Researcher: The target is a RelE/ParE family toxin of a type II toxin-antitoxin system, from the Rhizobium/Agrobacterium group. The site is a helical surface, and the binder is a 90-residue minibinder.

Target sequence: MPYEVVRHPLVKSDLLNITIFIGEYAGYDLAEAKIEQIEKTLHSLTDFPHIGNRRDEIYKDLRIAISAEKAVICFTVNDETMSIFIVCISYAGADWQARVKERG

Starting binder: KKKAKKIKIDAKEFLDFMSDYLDKHGLDDIKETIKEQVKKRPRSGSLSIEQILKIFDFFDERGEPRLAELFFRLVLRFLKKMHKRRKKKR

Modelled complex:
């Protein structure tokens, strides 16, 4: 039942920018905890690929899941290949729709 | 966009941190690669977030995702150390 999760190359930059955003405002201990929560959500997709809400109107097969209270994880699910593609991760109101359009 | 302007990292301090960590964990083989990528950056003596992200891109474009993950964690540990240093005063 496990799905394969693949991340867009720019997801690492998403995570770094989120880390710095939280770390500079509230401390890097909290930033580390929030990143860990996001990573756990990403890992959980291997077992629970259909969590979150569908937003097919934005991009075909797009799903949005919330992690760490304010992180929006944007991903697509392909049930035929049993794979998940993480398109982007935004935090605290960053414009995830524009990011999906650029990367998707 | 002015994201790179929020944080500037001293390049020598970052390299010393990376070298110390990689030496302690027996990862000397990637240490020279990281040093080369940092030194290819502009000569300002500081690193912006944009420049750090380009080092991530270097590892990802070469198909070395494990090194990109290690680099991310080292950057996080460095930022945490520098932030604690800024908050500790005597």
């Amino acid at each position: 039942m496990p799905y394969e999760v693949v991340r867009h190359p720019l997801v690492k930059s998403d995570l770094l920018n989120i880390t710095i955003f939280i770390g500079e405002y509230a401390g890097y201990d909290l930033a580390e905890a929030k990143i860990e929560q996001i990573e756990k959500t990403l890992h959980s997709l291997t077992d629970f690929p259909h969590i979150g809400n569908r937003r097919d109107e934005i991009y075909k097969d797009l799903r949005i899941a919330i992690s760490a209270e304010k992180a929006v994880i944007c991903f697509t699910v392909n049930d035929e290949t049993m794979s998940i593609f993480i398109v982007c991760i935004s935090y605290a109101g960053a414009d995830w729709q524009a990011r999906v359009k650029e990367r998707g | 966009k002015k994201k790179a302007k929020k944080i500037k990292i001293d390049a020598k301090e970052f390299l010393d941190f990376m070298s110390d960590y990689l030496d302690k964990h027996g990862l000397d083989d990637i240490k020279e690669t990281i040093k080369e990528q940092v030194k290819k950056r502009p000569r300002s003596g500081s690193l912006s977030i944009e420049q750090i992200l380009k080092i991530f891109d270097f590892f990802d474009e070469r198909g070395e995702p494990r090194l990109a993950e290690l680099f991310f964690r080292l950057v996080l540990r460095f930022l945490k150390k520098m932030h604690k240093r800024r908050k500790k005063k005597r």

Modeller: Every structure and every effect on binding here is a computational prediction, not a measurement. Mutations are always in the binder, and each design is compared with the reference, the best so far.

Researcher: Does K6→Q/I52→V/L79→Y make the predicted association less stable?

Modeller: Yes, it is predicted to be less stable. L79, on helix 4, lay against target I20 and Y28, I52 grazed target L16, and K6 had no steady partner. The mutant cannot be placed confidently, so crowding by tyrosine is only a guess.

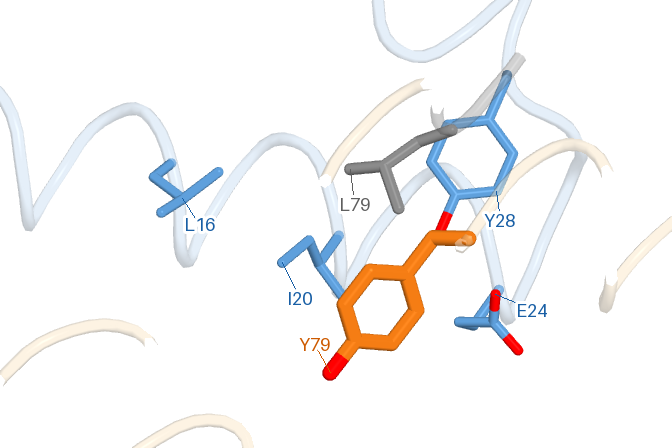
L79→Y near target I20 and Y28, with the old side chain gray, the new one orange and target residues blue. Throughout, dashed lines are the polar contacts of just the one model drawn; the text counts only contacts that most of the models share.

Researcher: Does K6→Y/I7→V/L79→I reduce the predicted affinity?

Modeller: Yes, it reduces it. In the N-terminal loop, Y6 finds no partner and V7 keeps target I20 and E24, while I79 keeps target I20 and Y28. The contacts leave the loss unexplained.

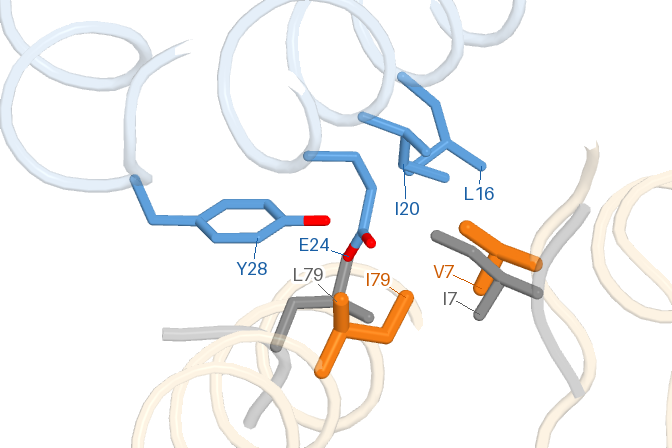
L79→I and I7→V near target I20, E24 and Y28.

Researcher: After K6→R/K80→Q, does modelled binding go down?

Modeller: No, it stays about level. On helix 4, K80 formed salt bridges with target D29 and E32. Glutamine hydrogen-bonds to that D29 and still leans on target Y28, so the charge seems dispensable. R6 stays unengaged.

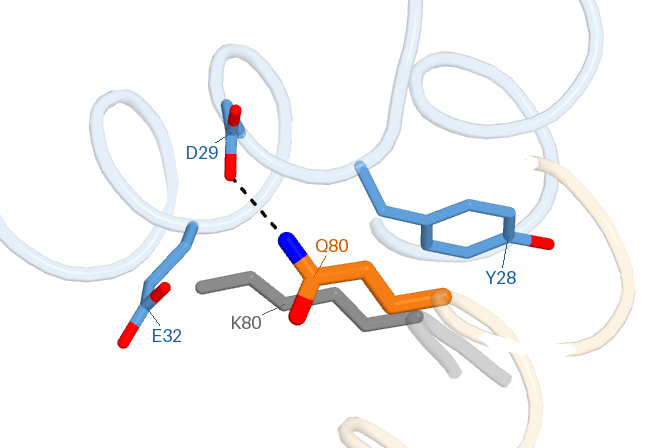
K80→Q near target Y28, D29 and E32.

Researcher: True or false: F72→Y/L79→M/K80→M would boost predicted affinity.

Modeller: False; it goes down. On helix 4, Y72 gains a hydrogen bond to target T19 but loses phenylalanine's packing on target L15. M79 and I7 both lose target I20, and M80 has no salt bridges. One hydrogen bond may not repay so much.

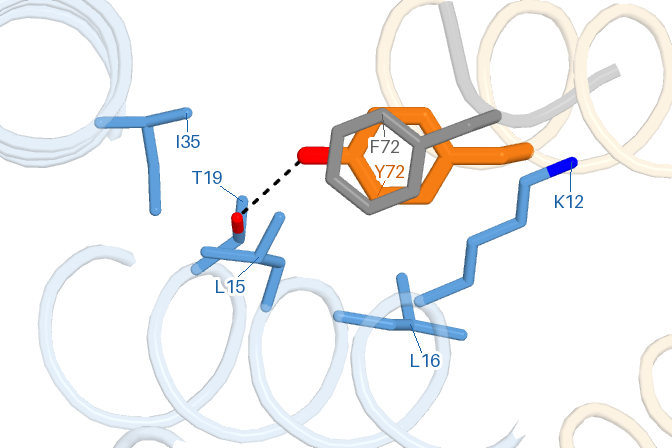
F72→Y near target L15, L16 and T19.

Researcher: Does K3→P/K5→E/F56→M make the modelled association less stable?

Modeller: No, it is predicted to be more stable, and this becomes the reference. On helix 3, F56 only brushed target L16, whereas flexible methionine lies against target K12. P3 and E5 have no steady contacts, but A4 now meets target N17 and I20, and I49 adds target L16. Proline may steady the loop, though no mutation is isolated.

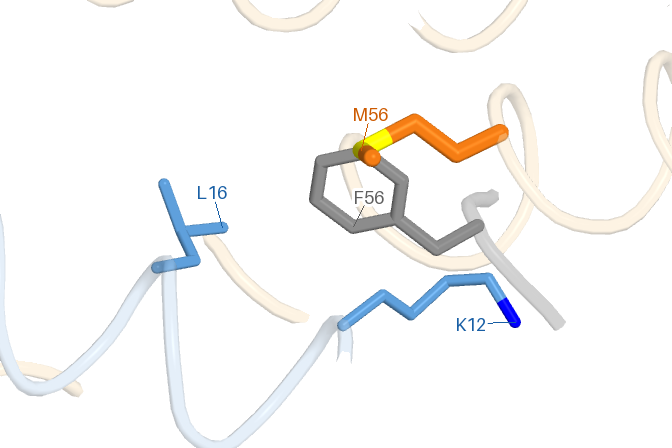
F56→M near target K12 and L16.

Researcher: Does A4→N/I49→V/D60→N reduce the expected affinity?

Modeller: Yes, it reduces it. N4 adds hydrogen bonds to target N17 and F21. On helix 3, however, V49 loses target L16, which I52 picks up, and neutral N60 gives up the salt bridge to target K12. The lost charge pair is a plausible cause.

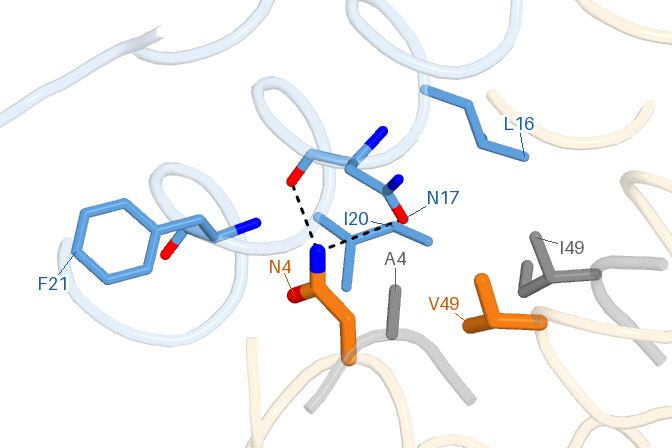
A4→N and I49→V near target L16, N17, I20 and F21.

Researcher: After M56→W/H83→S, does predicted binding drop?

Modeller: No, it holds roughly level. Tryptophan rests on target K12 as methionine did. On helix 4, the smaller S83 keeps target Y28 but loses target E24, while F72 gains target I35. Both positions appear tolerant.

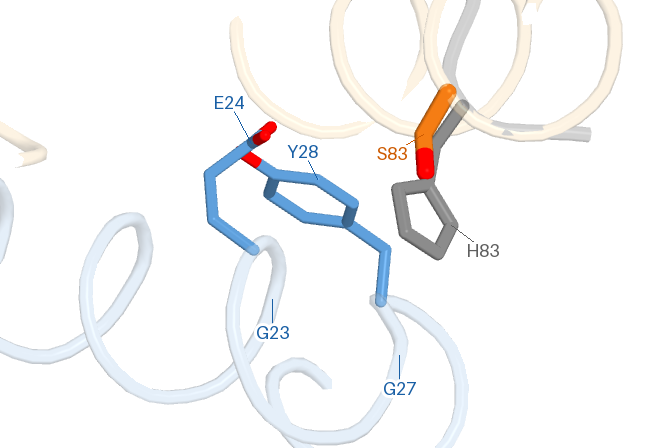
H83→S near target E24 and Y28.

Researcher: True or false: D29→G/I49→A would raise predicted affinity.

Modeller: True, it goes up, and both mutations carry forward. Binder position 29, on helix 2, has no steady contact either way. I49 covered target L16 and I20, while alanine only skims L16. Yet P3 now settles on target I20 and F21, and A4 shifts from target I20 to L16. The smaller side chain may make room for the loop.

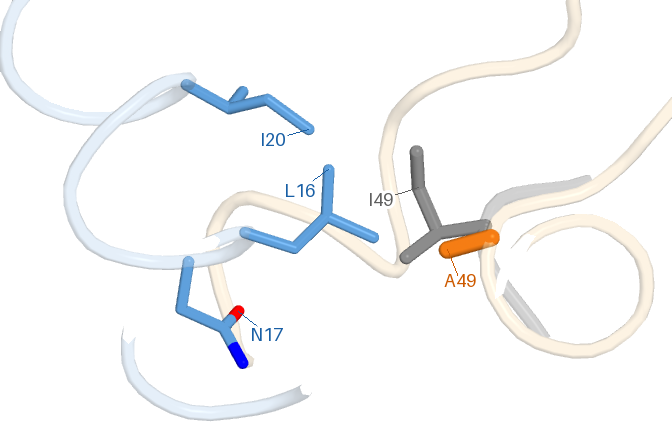
I49→A near target L16, N17 and I20.

Researcher: Does A49→V/L79→I/K80→R destabilize the predicted association?

Modeller: Yes, it is predicted to be far less stable. A49 sat lightly by target L16, L79 and K80 lay on target Y28, and K80 paired with target D29 and E32. No reliable placement emerges for the mutant, though V49 and I79 have each appeared in a losing design already.

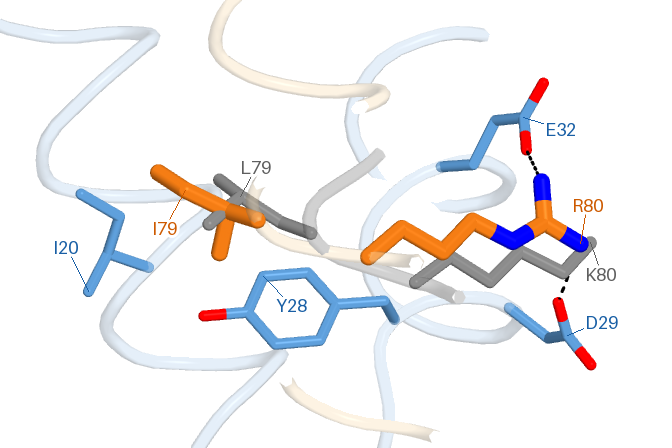
K80→R and L79→I near target I20, Y28, D29 and E32.

Researcher: Does P3→F/L53→Y/D57→E lower the computed affinity?

Modeller: Yes, it lowers it greatly. On helix 3, L53 fitted against target K12, S13 and L16; tyrosine leaves L16 and reaches toward target P9 and L10. E57 loses the salt bridge to target K12. F3 leaves target I20, and A4 loses target L16 and its backbone hydrogen bond to target N17. The larger rings probably disturb a close fit.

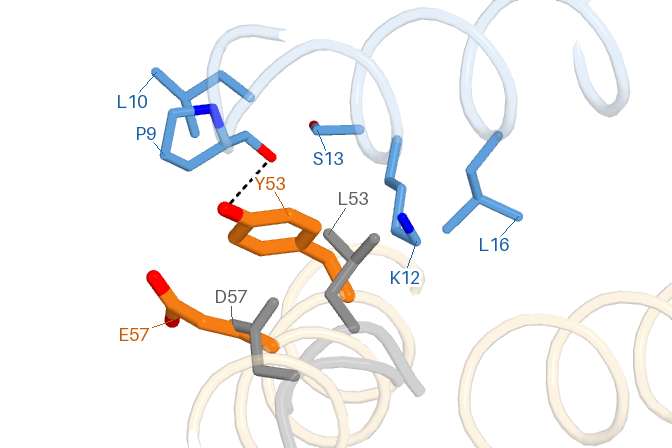
L53→Y and D57→E near target P9, L10, K12, S13 and L16.

Researcher: After K2→R/R86→L, does modelled binding weaken?

Modeller: Yes, it goes down. R2 loses lysine's contact with target N17, and A4 slips off target L16. On helix 4, leucine cannot replace the salt bridge from R86 to target E24, which may have secured that edge.

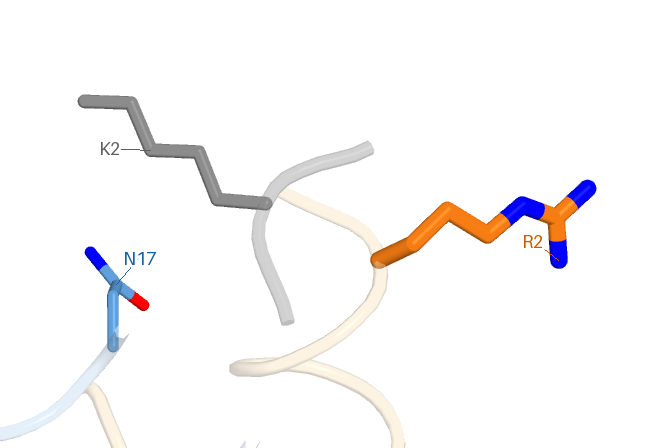
K2→R near target N17.

Researcher: True or false: F72→Y/L76→M/L79→M would improve predicted affinity.

Modeller: False; it falls. Y72 again trades packing on target L15 for hydrogen bonding, now to that residue's backbone and target T19. M76 keeps target T19 but loses target E32, and M79 stays on target Y28. A hydroxyl may suit this greasy patch poorly, but Y72 and M79 have only appeared together.

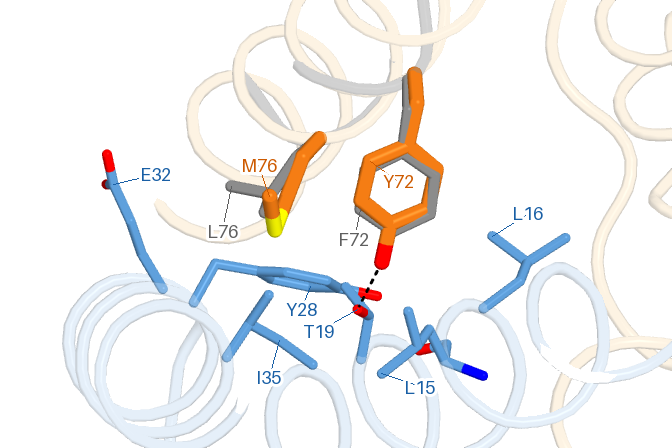
F72→Y and L76→M near target L15, L16, T19 and E32.

Researcher: Does K2→Q/L53→S/M56→Y make the predicted association less stable?

Modeller: Yes, much less stable in the model, and the binder shifts. Small, polar S53 keeps only target S13, while Y56 stays on target K12. Q2 hardly touches target N17, P3 loses target I20, and A4 loses its hold on target L16 and N17. Since 56 tolerated a large ring before, losing leucine at 53 is the likelier cause.

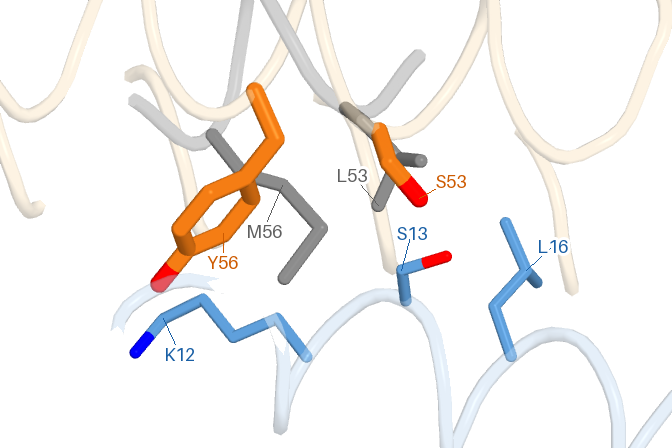
L53→S and M56→Y near target K12, S13 and L16.

Researcher: Does K2→T/L67→D/R77→K reduce the expected affinity?

Modeller: No, it leaves it about as is. T2 loses target N17, D67 makes no steady contact, and K77 weakens arginine's salt bridge with target E32 to a glancing touch. P3 and A4 lose packing too, perhaps offset by I52 gaining target L16 and L76 gaining target Y28.

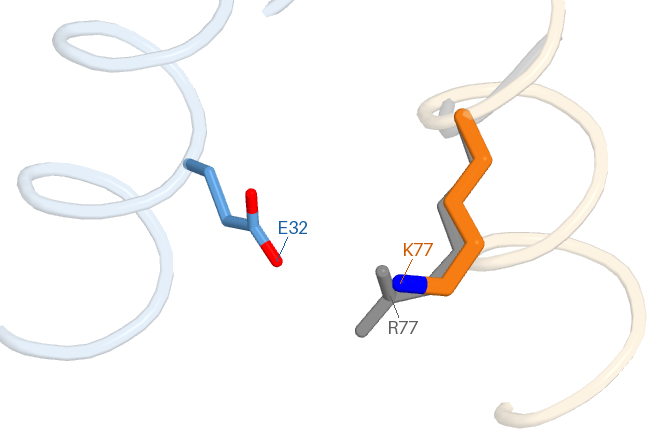
R77→K near target E32.

Researcher: After D57→E/K80→R/K84→Q, does predicted binding decline?

Modeller: No, it stays about level. E57 loses the bridge to target K12, R80 keeps target Y28 and D29 but not E32, and Q84 drops a faint contact with target D29. This suggests E57 and R80 did not drive the earlier large losses.

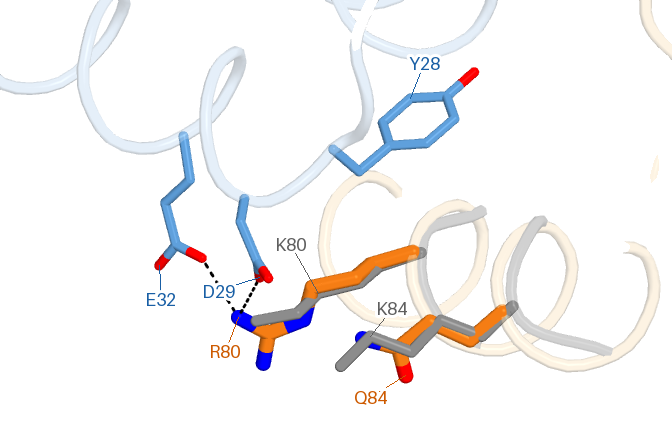
K80→R and K84→Q near target Y28, D29 and E32.

Researcher: True or false: F58→Y/L76→R/R90→Q would boost modelled affinity.

Modeller: True, it rises, making this the reference. L76 lay against target T19 and E32. Arginine keeps T19, adds target I35 and forms a salt bridge with E32, which R77 and K80 give up. Its long, charged side chain suits this mixed surface. Y58 and Q90 have no steady contacts, so R76 is the likely, though not isolated, contributor.

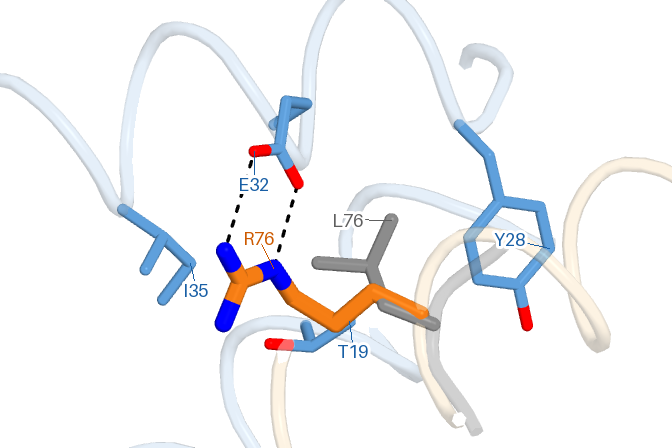
L76→R near target T19, E32 and I35.

Researcher: Does K6→R/A68→L/E69→L make the computed association less stable?

Modeller: No, predicted stability is about the same. On helix 4, the previously unengaged positions now touch the target: L68 meets its K12 and L69 grazes its E39. R6 remains free. Extra hydrophobic bulk beside these charged residues seems to add little.

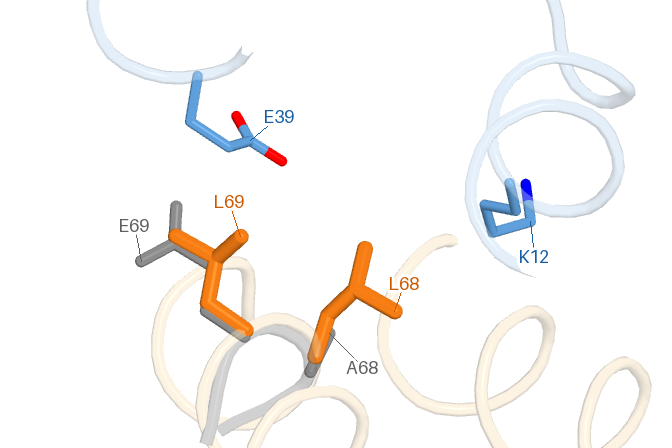
A68→L and E69→L near target K12 and E39.

Researcher: Does K6→R/D57→S reduce the predicted affinity?

Modeller: No, it is essentially unchanged. Serine gives up the packing and salt bridge with target K12, R6 has no partner, and K2 gains target N17. D60 may be enough to pair with the target lysine.

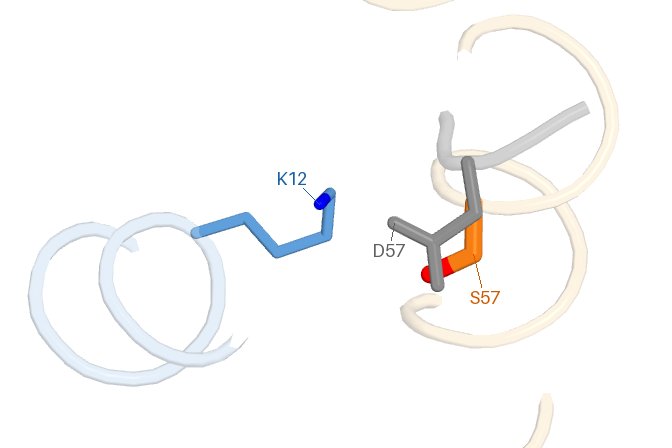
D57→S near target K12.

Researcher: After K6→R/I7→L/R85→K, does modelled binding go down?

Modeller: No, it stays about level. Leucine covers target I20 as isoleucine did, a like-for-like hydrophobic swap. Positions 6 and 85 make no steady contact, and K2 again picks up target N17.

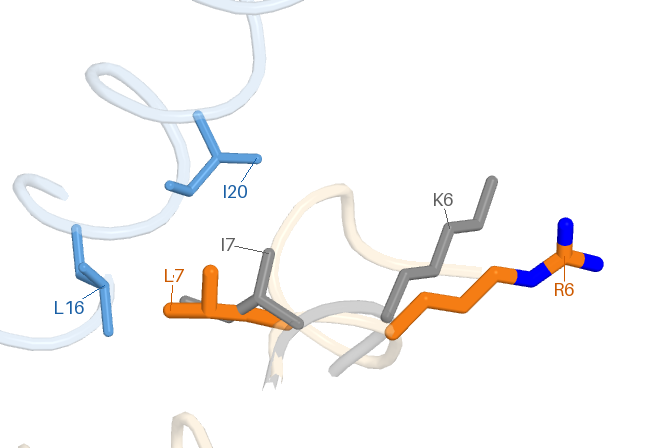
I7→L and K6→R near target L16 and I20.

Researcher: Which design is best overall?

Modeller: The one combining K3→P/K5→E/F56→M, D29→G/I49→A and F58→Y/L76→R/R90→Q. It is predicted to bind far better than the start, with a confidently modelled interface.

Final binder: KKPAEKIKIDAKEFLDFMSDYLDKHGLDGIKETIKEQVKKRPRSGSLSAEQILKIMDYFDERGEPRLAELFFRLVRRFLKKMHKRRKKKQ

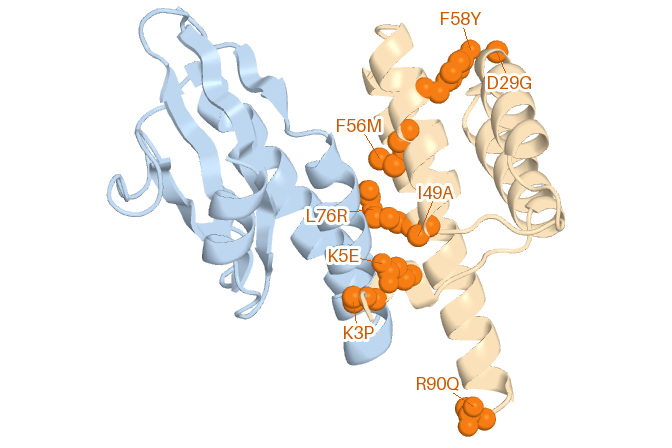
The final complex, with the target pale blue, the binder pale orange and side chains that differ from the start as orange spheres.

Researcher: What does this target want from a binder?

Modeller: The predictions favor close nonpolar packing bordered by charge pairs, though mutations came in groups, so individual roles are inferred. Binder L53 and F72 cover target L16, and L79 rests on target Y28. P3, A4 and I7 line target L16, N17, I20 and F21, apparently helped by a small residue at 49. R76 spans target T19, I35 and E32, acidic D60 pairs with target K12, and basic R86 with target E24. Binder positions 56, 57, 80 and 83 touch the target but tolerate some change.

The predictions argue against replacing leucine at 53 or 79, tyrosine at 72, valine at 49, and removing the charge at 60 or 86. Designs that gained hydrogen bonds while losing packing were consistently predicted to bind less well.